Client: What surface does the binder cover on this SRPBCC domain-containing protein from Xylariales?

Consultant: A largely hydrophobic patch of strands, loops and helix. Every structure and outcome here is a computer prediction, with no laboratory measurement behind it.

Client: The target is: MGQSQSLSTQIEIAATPETFLDFQRYKEWHQTFSITSLDPGKQPMDLKPGDRLEVDIKGFSFKSTVVENSPECFQWLGSVPVLFHGAHQFHFSHSQETPGGTTLVQKEDFTGLLAFMMRPGWRMEKQSRENFNALNRDLKAAAEKVAS

The starting three-helix minibinder is: DREERRDLEEQLVRSLKVWIHIVEEDLEEDRREDRRGDRRSDREREFEYELLEILKKFRRLLKKHKDKGGDSDDFEEAVRDFRKAIRELAKRYQ

The two are predicted to dock like this:
């Protein structure tokens, strides 16, 4: 029996969705979260489903697999059989609220035996939500700086 | 297949190290918050202590299995026992 949970956050960014295609820039402006291609010659826009990444969160590194890399969505799957699967997603859409801007939805779908640790309102879920929102704010600041 | 099982076992041991660290750090932060008068519920704390014990037991069983040369039946039994323990924990804290 699998457990499933979902965590979703949202932020408005005054910059076009194209600003977010270069995932290597996450490392340059977020000290606790980074994404590195396991193919050192591959550019972020060239990543395809099945390509491998190394993701580092607060000094803990794990390997992930790209699921989608399009102008509207960047998604990877972090997987540890039995214990935990996390489908981490960034959705970029043209904003209905911010003219010329982006609505960013950062979401993760958790499955596996440990996924129930992410139940709404529990400390682990709250901490993860705070981490997602911190990244959202850093992405917003960086993207709006470039756009201005 | 023996190579696939060894790869899975190594993956699990590495992941358990990470999860144990995460839960230990969360419990340590809870102790600091408790001393400052900010606290989580007793229920969440009890859950994390029980989870930590289950994770540590599973890690010990995997290391013992590896040290003794590995038998597929022993590994599968350890995984089965872990799954059962986690499911029972989740039911108690639903």
């Amino acid at each position: 029996m699998g457990q499933s949970q979902s965590l979703s956050t949202q932020i408005e960014i005054a910059a076009t969705p194209e600003t977010f295609l270069d995932f290597q820039r996450y490392k340059e402006w977020h000290q606790t979260f980074s994404i590195t291609s396991l193919d050192p010659g591959k550019q972020p826009m060239d990543l395809k489903p099945g390509d491998r990444l190394e993701v580092d969160i607060k000094g803990f590194s794990f390997k992930s697999t790209v699921v989608e890399n399009s102008p509207e969505c960047f998604q990877w799957l972090g997987s540890v059989p039995v214990l935990f699967h996390g489908a981490h997603q960034f959705h970029f859409s043209h904003s209905q609220e911010t003219p010329g801007g982006t609505t960013l939805v950062q979401k993760e779908d958790f499955t596996g035996l440990l996924a129930f640790m992410m139940r709404p309102g529990w400390r682990m879920e709250k901490q993860s939500r705070e981490n997602f929102n911190a990244l959202n704010r850093d992405l917003k600041a960086a993207a709006e700086k470039v756009a201005s | 297949d023996r190579e696939e099982r060894r790869d899975l076992e190594e993956q699990l041991v590495r992941s358990l190290k990470v999860w144990i660290h995460i839960v230990e750090e969360d419990l340590e932060e809870d102790r600091r918050e408790d001393r400052r008068g900010d606290r989580r519920s007793d229920r969440e704390r009890e859950f994390e202590y029980e989870l930590l014990e289950i994770l540590k037991k599973f890690r010990r069983l995997l290391k013992k299995h590896k040290d003794k040369g590995g038998d597929s039946d022993d590994f599968e039994e350890a995984v089965r026992d872990f799954r059962k323990a986690i499911r029972e924990l989740a039911k108690r804290y639903q």

How does the binder mutation Glu44Asp do in round one?

Consultant: It ranks about the same, so the start remains the incumbent. In helix 2, Glu44 lies against target Trp122 and hydrogen-bonds to the target's Arg123 backbone. The shorter aspartate keeps neither contact, which suggests both are dispensable.

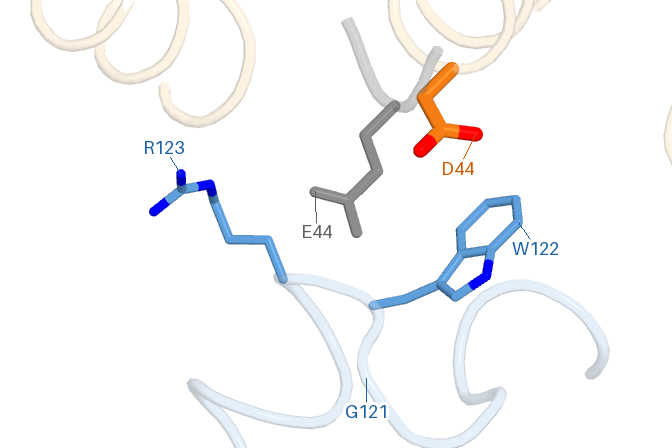
Glu44Asp near target Gly121, Trp122 and Arg123, with the old side chain gray, the new one orange and the target's residues blue. Only one of the repeated predictions is pictured each time, with dashes for its possible hydrogen bonds; the discussion ignores those that don't recur across predictions.

Client: What about Ser41Thr?

Consultant: Predicted affinity is essentially unchanged, and the mutation is dropped. This loop serine has no steady partner, and threonine only grazes target Arg123.

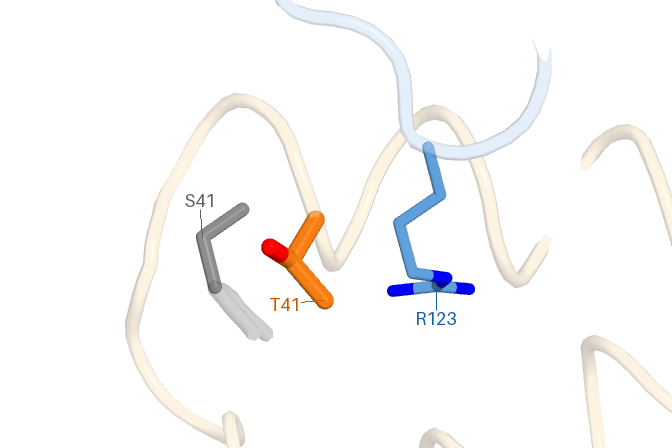
Ser41Thr beside target Arg123.

Client: And Arg40Lys + Glu44Arg + Arg87Trp?

Consultant: The ranking holds level, so the incumbent stays. Lysine leaves a positive charge near target Arg123, and the binder's new Arg44 gives up the glutamate's contacts. In helix 3, Trp87 reaches target Met1 with no evident net benefit.

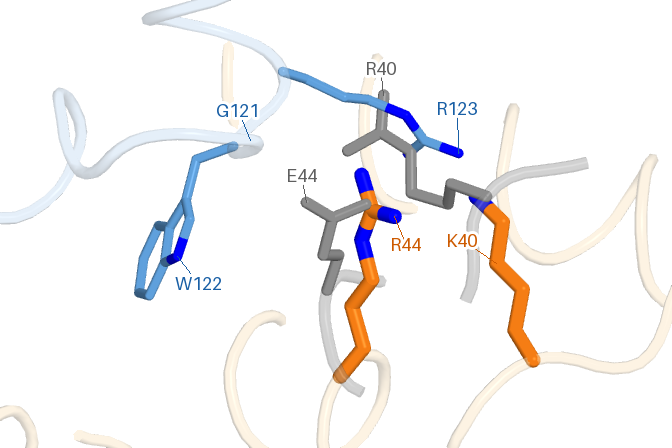
Glu44Arg and Arg40Lys near target Gly121, Trp122 and Arg123.

Client: How does Phe47Trp + Arg87Lys fare?

Consultant: No real change is expected, and neither is kept. The larger ring in helix 2 meets the same target residues, Phe116, Met117 and Trp122, so either aromatic seems to fit. The lysine rests against target Leu113.

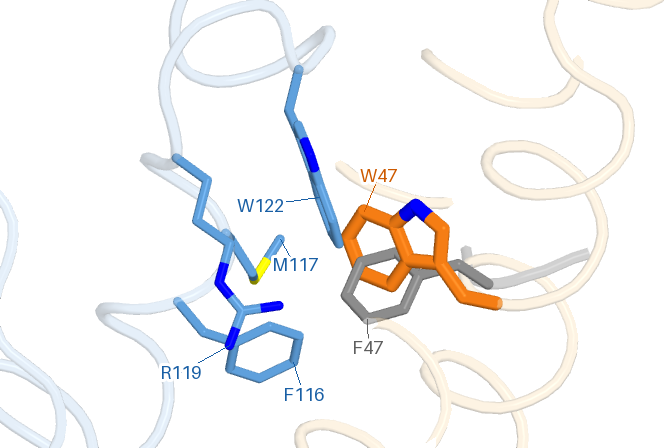
Phe47Trp with target Phe116, Met117, Arg119 and Trp122.

Client: What does Leu16Phe + Glu33Ala do?

Consultant: It ties with the incumbent, which stays. In helix 1, phenylalanine gains contact with target Leu83. Alanine loses the salt bridge to target Arg123, but binder Asp30 forms one, perhaps compensating.

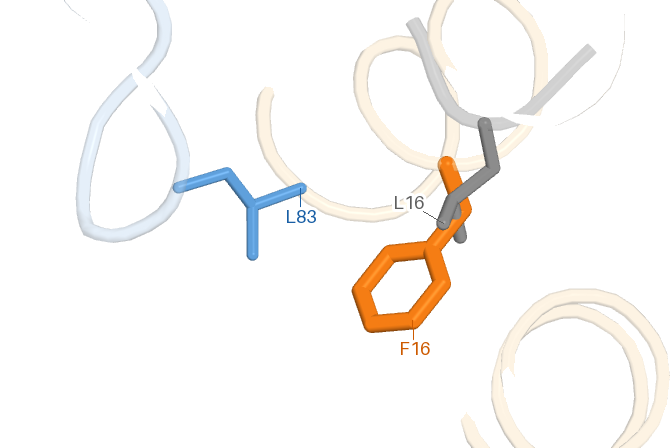
Leu16Phe beside target Leu83.

Client: And Gln11Leu + Glu29Asp + Glu33Ser?

Consultant: This set is predicted to boost binding and becomes the incumbent. In helix 1, Gln11 only skims the target's Ser79, Val80 and Pro81, whereas leucine settles against Val80. Binder positions 29 and 33 loosen or lose their hold on target Arg123. Matching a nonpolar side chain to valine is a plausible gain, though no mutation is isolated.

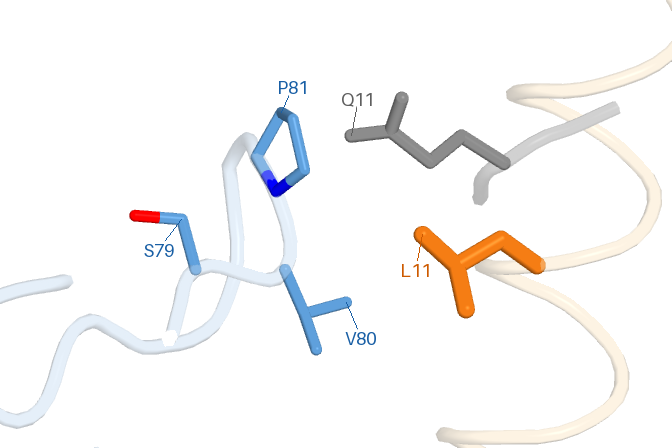
Gln11Leu near target Ser79, Val80 and Pro81.

Client: What happens with Leu8Ile + Leu11Phe + Arg14Phe?

Consultant: Predicted affinity is lower, so all are discarded. Binder Phe11 covers target Val80 and Pro81, and Phe14 extends from target Phe60 to Ser61 and Phe62. However, Ile8 loses target Pro81, binder Leu12 and Leu16 leave target Leu83, and binder Trp19 leaves target Leu114. The bulky rings may shift how helix 1 sits.

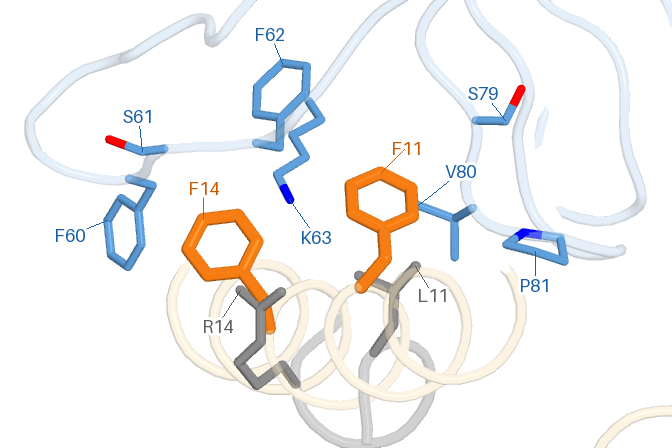
Leu11Phe and Arg14Phe near target Phe60, Ser61, Phe62, Val80 and Pro81.

Client: How about Leu8Asp + Ile22Ala?

Consultant: The pair ranks higher and is carried forward. Both helix 1 positions keep their target partners, Pro81 for the aspartate and Met124 for the alanine. Binder Glu25 now meets target Arg123, and binder Phe58 meets target Val82. A smaller residue at 22 may let the helix sit closer, but the aspartate could also contribute.

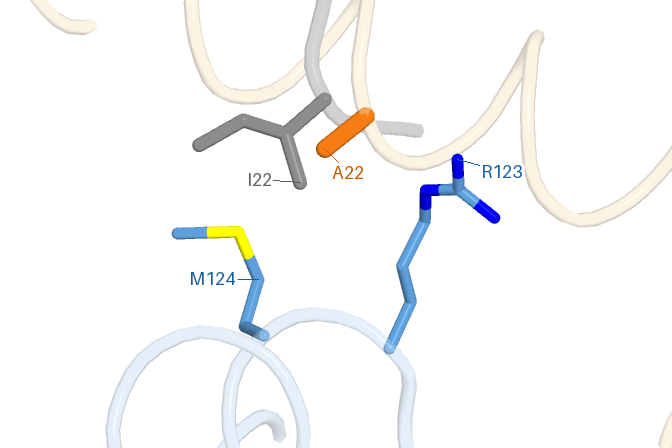
Ile22Ala beside target Arg123 and Met124.

Client: And Leu16Val + Asp29Glu?

Consultant: These are expected to hurt and are not kept. Binder Asp29 by now forms a salt bridge with target Arg123, as does the glutamate, while valine brushes target Leu83 just as leucine does. Binder Phe58 loses target Val82, but the mutated positions' own contacts do not explain the drop.

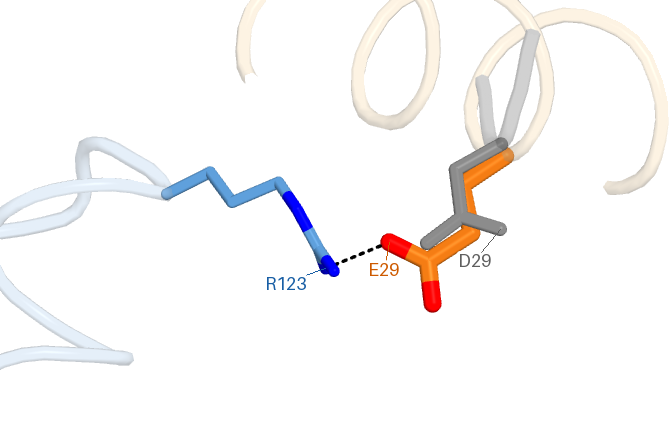
Asp29Glu beside target Arg123.

Client: What about Asp29Arg + Glu48Val + Phe82Ile?

Consultant: The design ranks lower, and the incumbent stands. Arginine replaces the salt bridge with a like charge near target Arg123. In helix 3, binder Phe82 spans target Val82, Leu83 and Leu113, but isoleucine reaches only Leu113. Either loss could outweigh the firmer contact of binder Val48 with target Trp122.

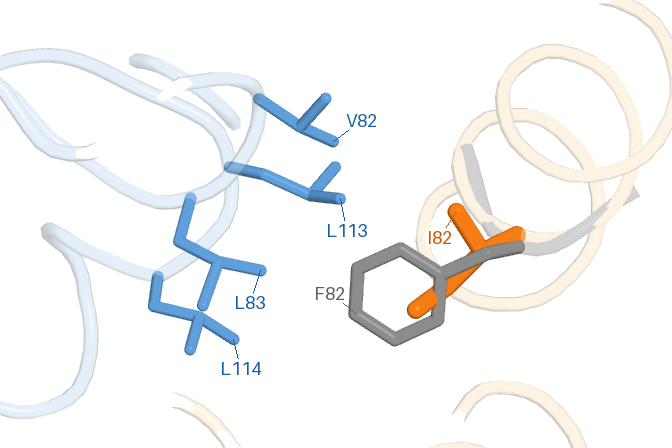
Phe82Ile near target Val82, Leu83, Leu113 and Leu114.

Client: How does Glu25Asp + Phe82Tyr compare?

Consultant: It is predicted to diminish binding and is set aside. Aspartate seems too short to keep the salt bridge from binder position 25 to target Arg123. Tyrosine retains target Val82 and Leu83 but loses Leu113, and its hydroxyl may suit these oily surroundings poorly.

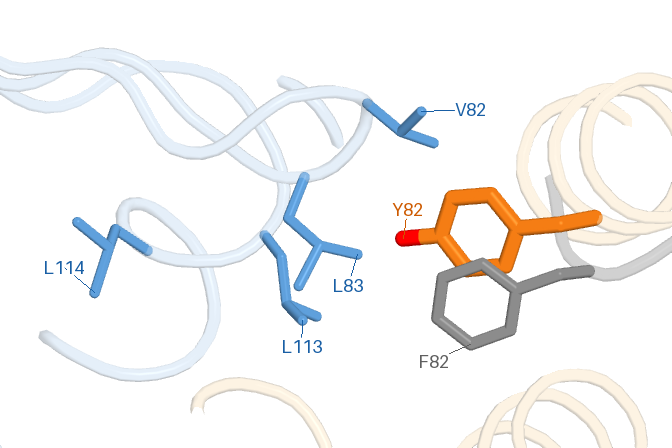
Phe82Tyr near target Val82, Leu83, Leu113 and Leu114.

Client: And Ser15Glu + Phe58Leu?

Consultant: Predicted affinity is far lower, so both are dropped. In helix 1, the small serine lightly touches target Phe60, Val80 and Leu83. Glutamate presses against Val80, probably a costly place for a charge. In helix 2, leucine also loses the ring's contact with target Val82, so the blame may be shared.

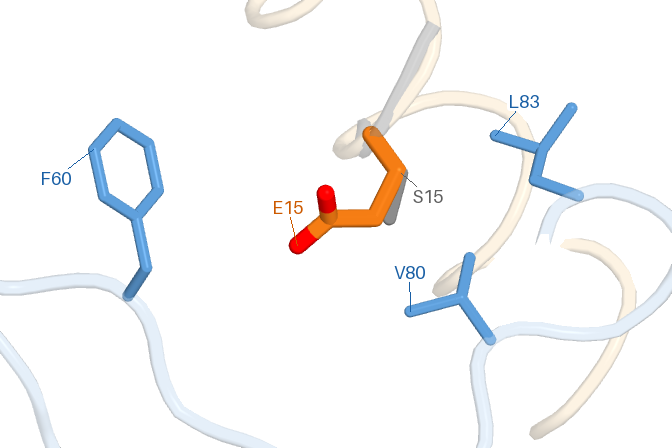
Ser15Glu among target Phe60, Val80 and Leu83.

Client: What does Glu48Arg do?

Consultant: It is expected to help and joins the incumbent. The helix 2 glutamate hardly reaches target Trp122, whereas arginine lies against it and hydrogen-bonds to the target's Gly121 backbone. Binder Asp26 and Arg40 also gain hydrogen bonds to the target backbone. This mutation earns the credit alone, possibly because a long cationic side chain suits both an aromatic ring and a carbonyl.

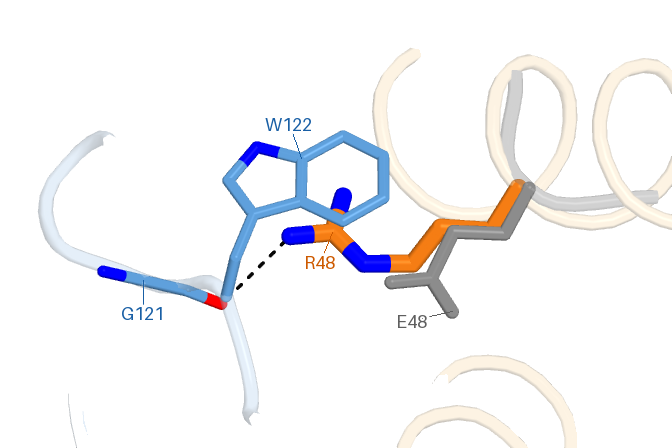
Glu48Arg beside target Gly121 and Trp122.

Client: How about Arg83Val + Ala90Leu?

Consultant: Together they rank higher and form the new incumbent. In helix 3, valine keeps the contact with target Leu113 without arginine's charge, and leucine reaches target Phe116, which alanine no longer holds steadily. Binder Trp19 gains target Val80 and Leu83 as binder Leu12 and Leu16 withdraw. Better hydrophobic matching is a likely reason, from either mutation or both.

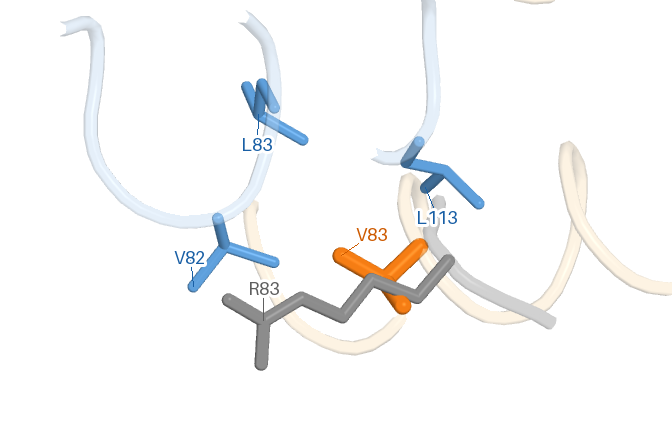
Arg83Val near target Val82, Leu83 and Leu113.

Client: And Val83Ile?

Consultant: The ranking is about even, so valine stays. Both branched side chains meet target Leu113. Binder Arg87 now joins them there, without apparent gain.

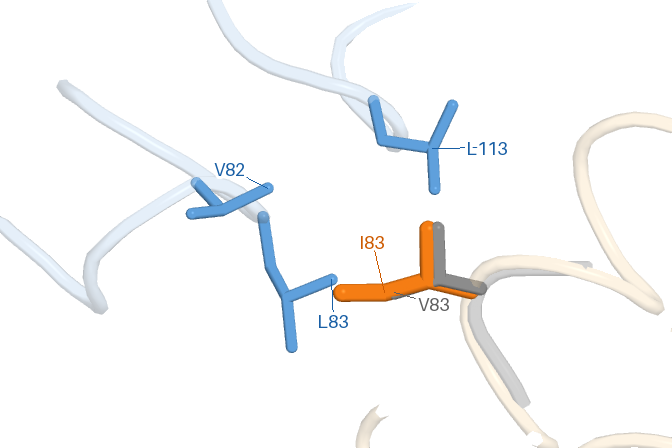
Val83Ile near target Val82, Leu83 and Leu113.

Client: Which design is best overall?

Consultant: The one carrying Leu8Asp + Gln11Leu + Ile22Ala + Glu29Asp + Glu33Ser + Glu48Arg + Arg83Val + Ala90Leu. It ranks far higher than the start, with a confidently predicted interface. Its sequence is: DREERRDDEELLVRSLKVWIHAVEEDLEDDRRSDRRGDRRSDREREFRYELLEILKKFRRLLKKHKDKGGDSDDFEEAVRDFVKAIRELLKRYQ

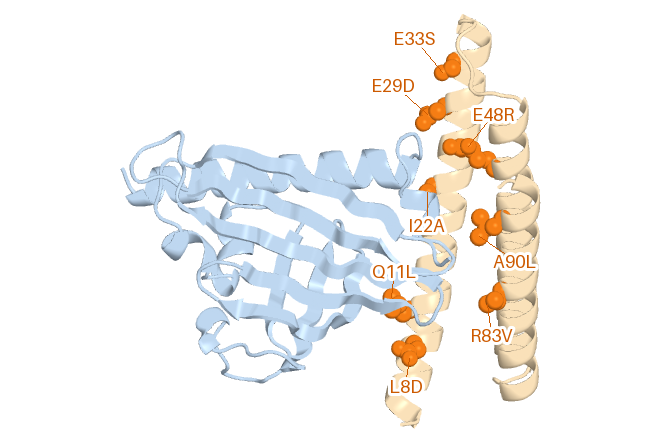
The final complex, with the target pale blue, the binder pale orange and side chains that differ from the start as orange spheres.

Client: So what does this target want from a binder?

Consultant: The predictions favor a hydrophobic center with polar contacts at its edge. Binder Trp19 sits centrally, against target Val80, Leu83, Phe84, Leu114, Met117 and Met124. Binder Leu11, Arg14 and Val18 cover target Phe60, while a small Ala22 suffices at target Met124.

An aromatic at binder position 47, with Leu51 and Leu90, covers target Phe116. Binder Phe82, a branched nonpolar residue at 83, and Ile86 cover target Leu113 and Leu114. At the edge, binder Glu25, Asp26 and Asp29 engage target Arg123, and arginine at 48 suits target Trp122.

The predictions argue against a charge at binder position 15, a positive charge at 29, shortening Glu25, paired aromatics at 11 and 14, and replacing Phe58 or Phe82, though each warning comes from combined mutations.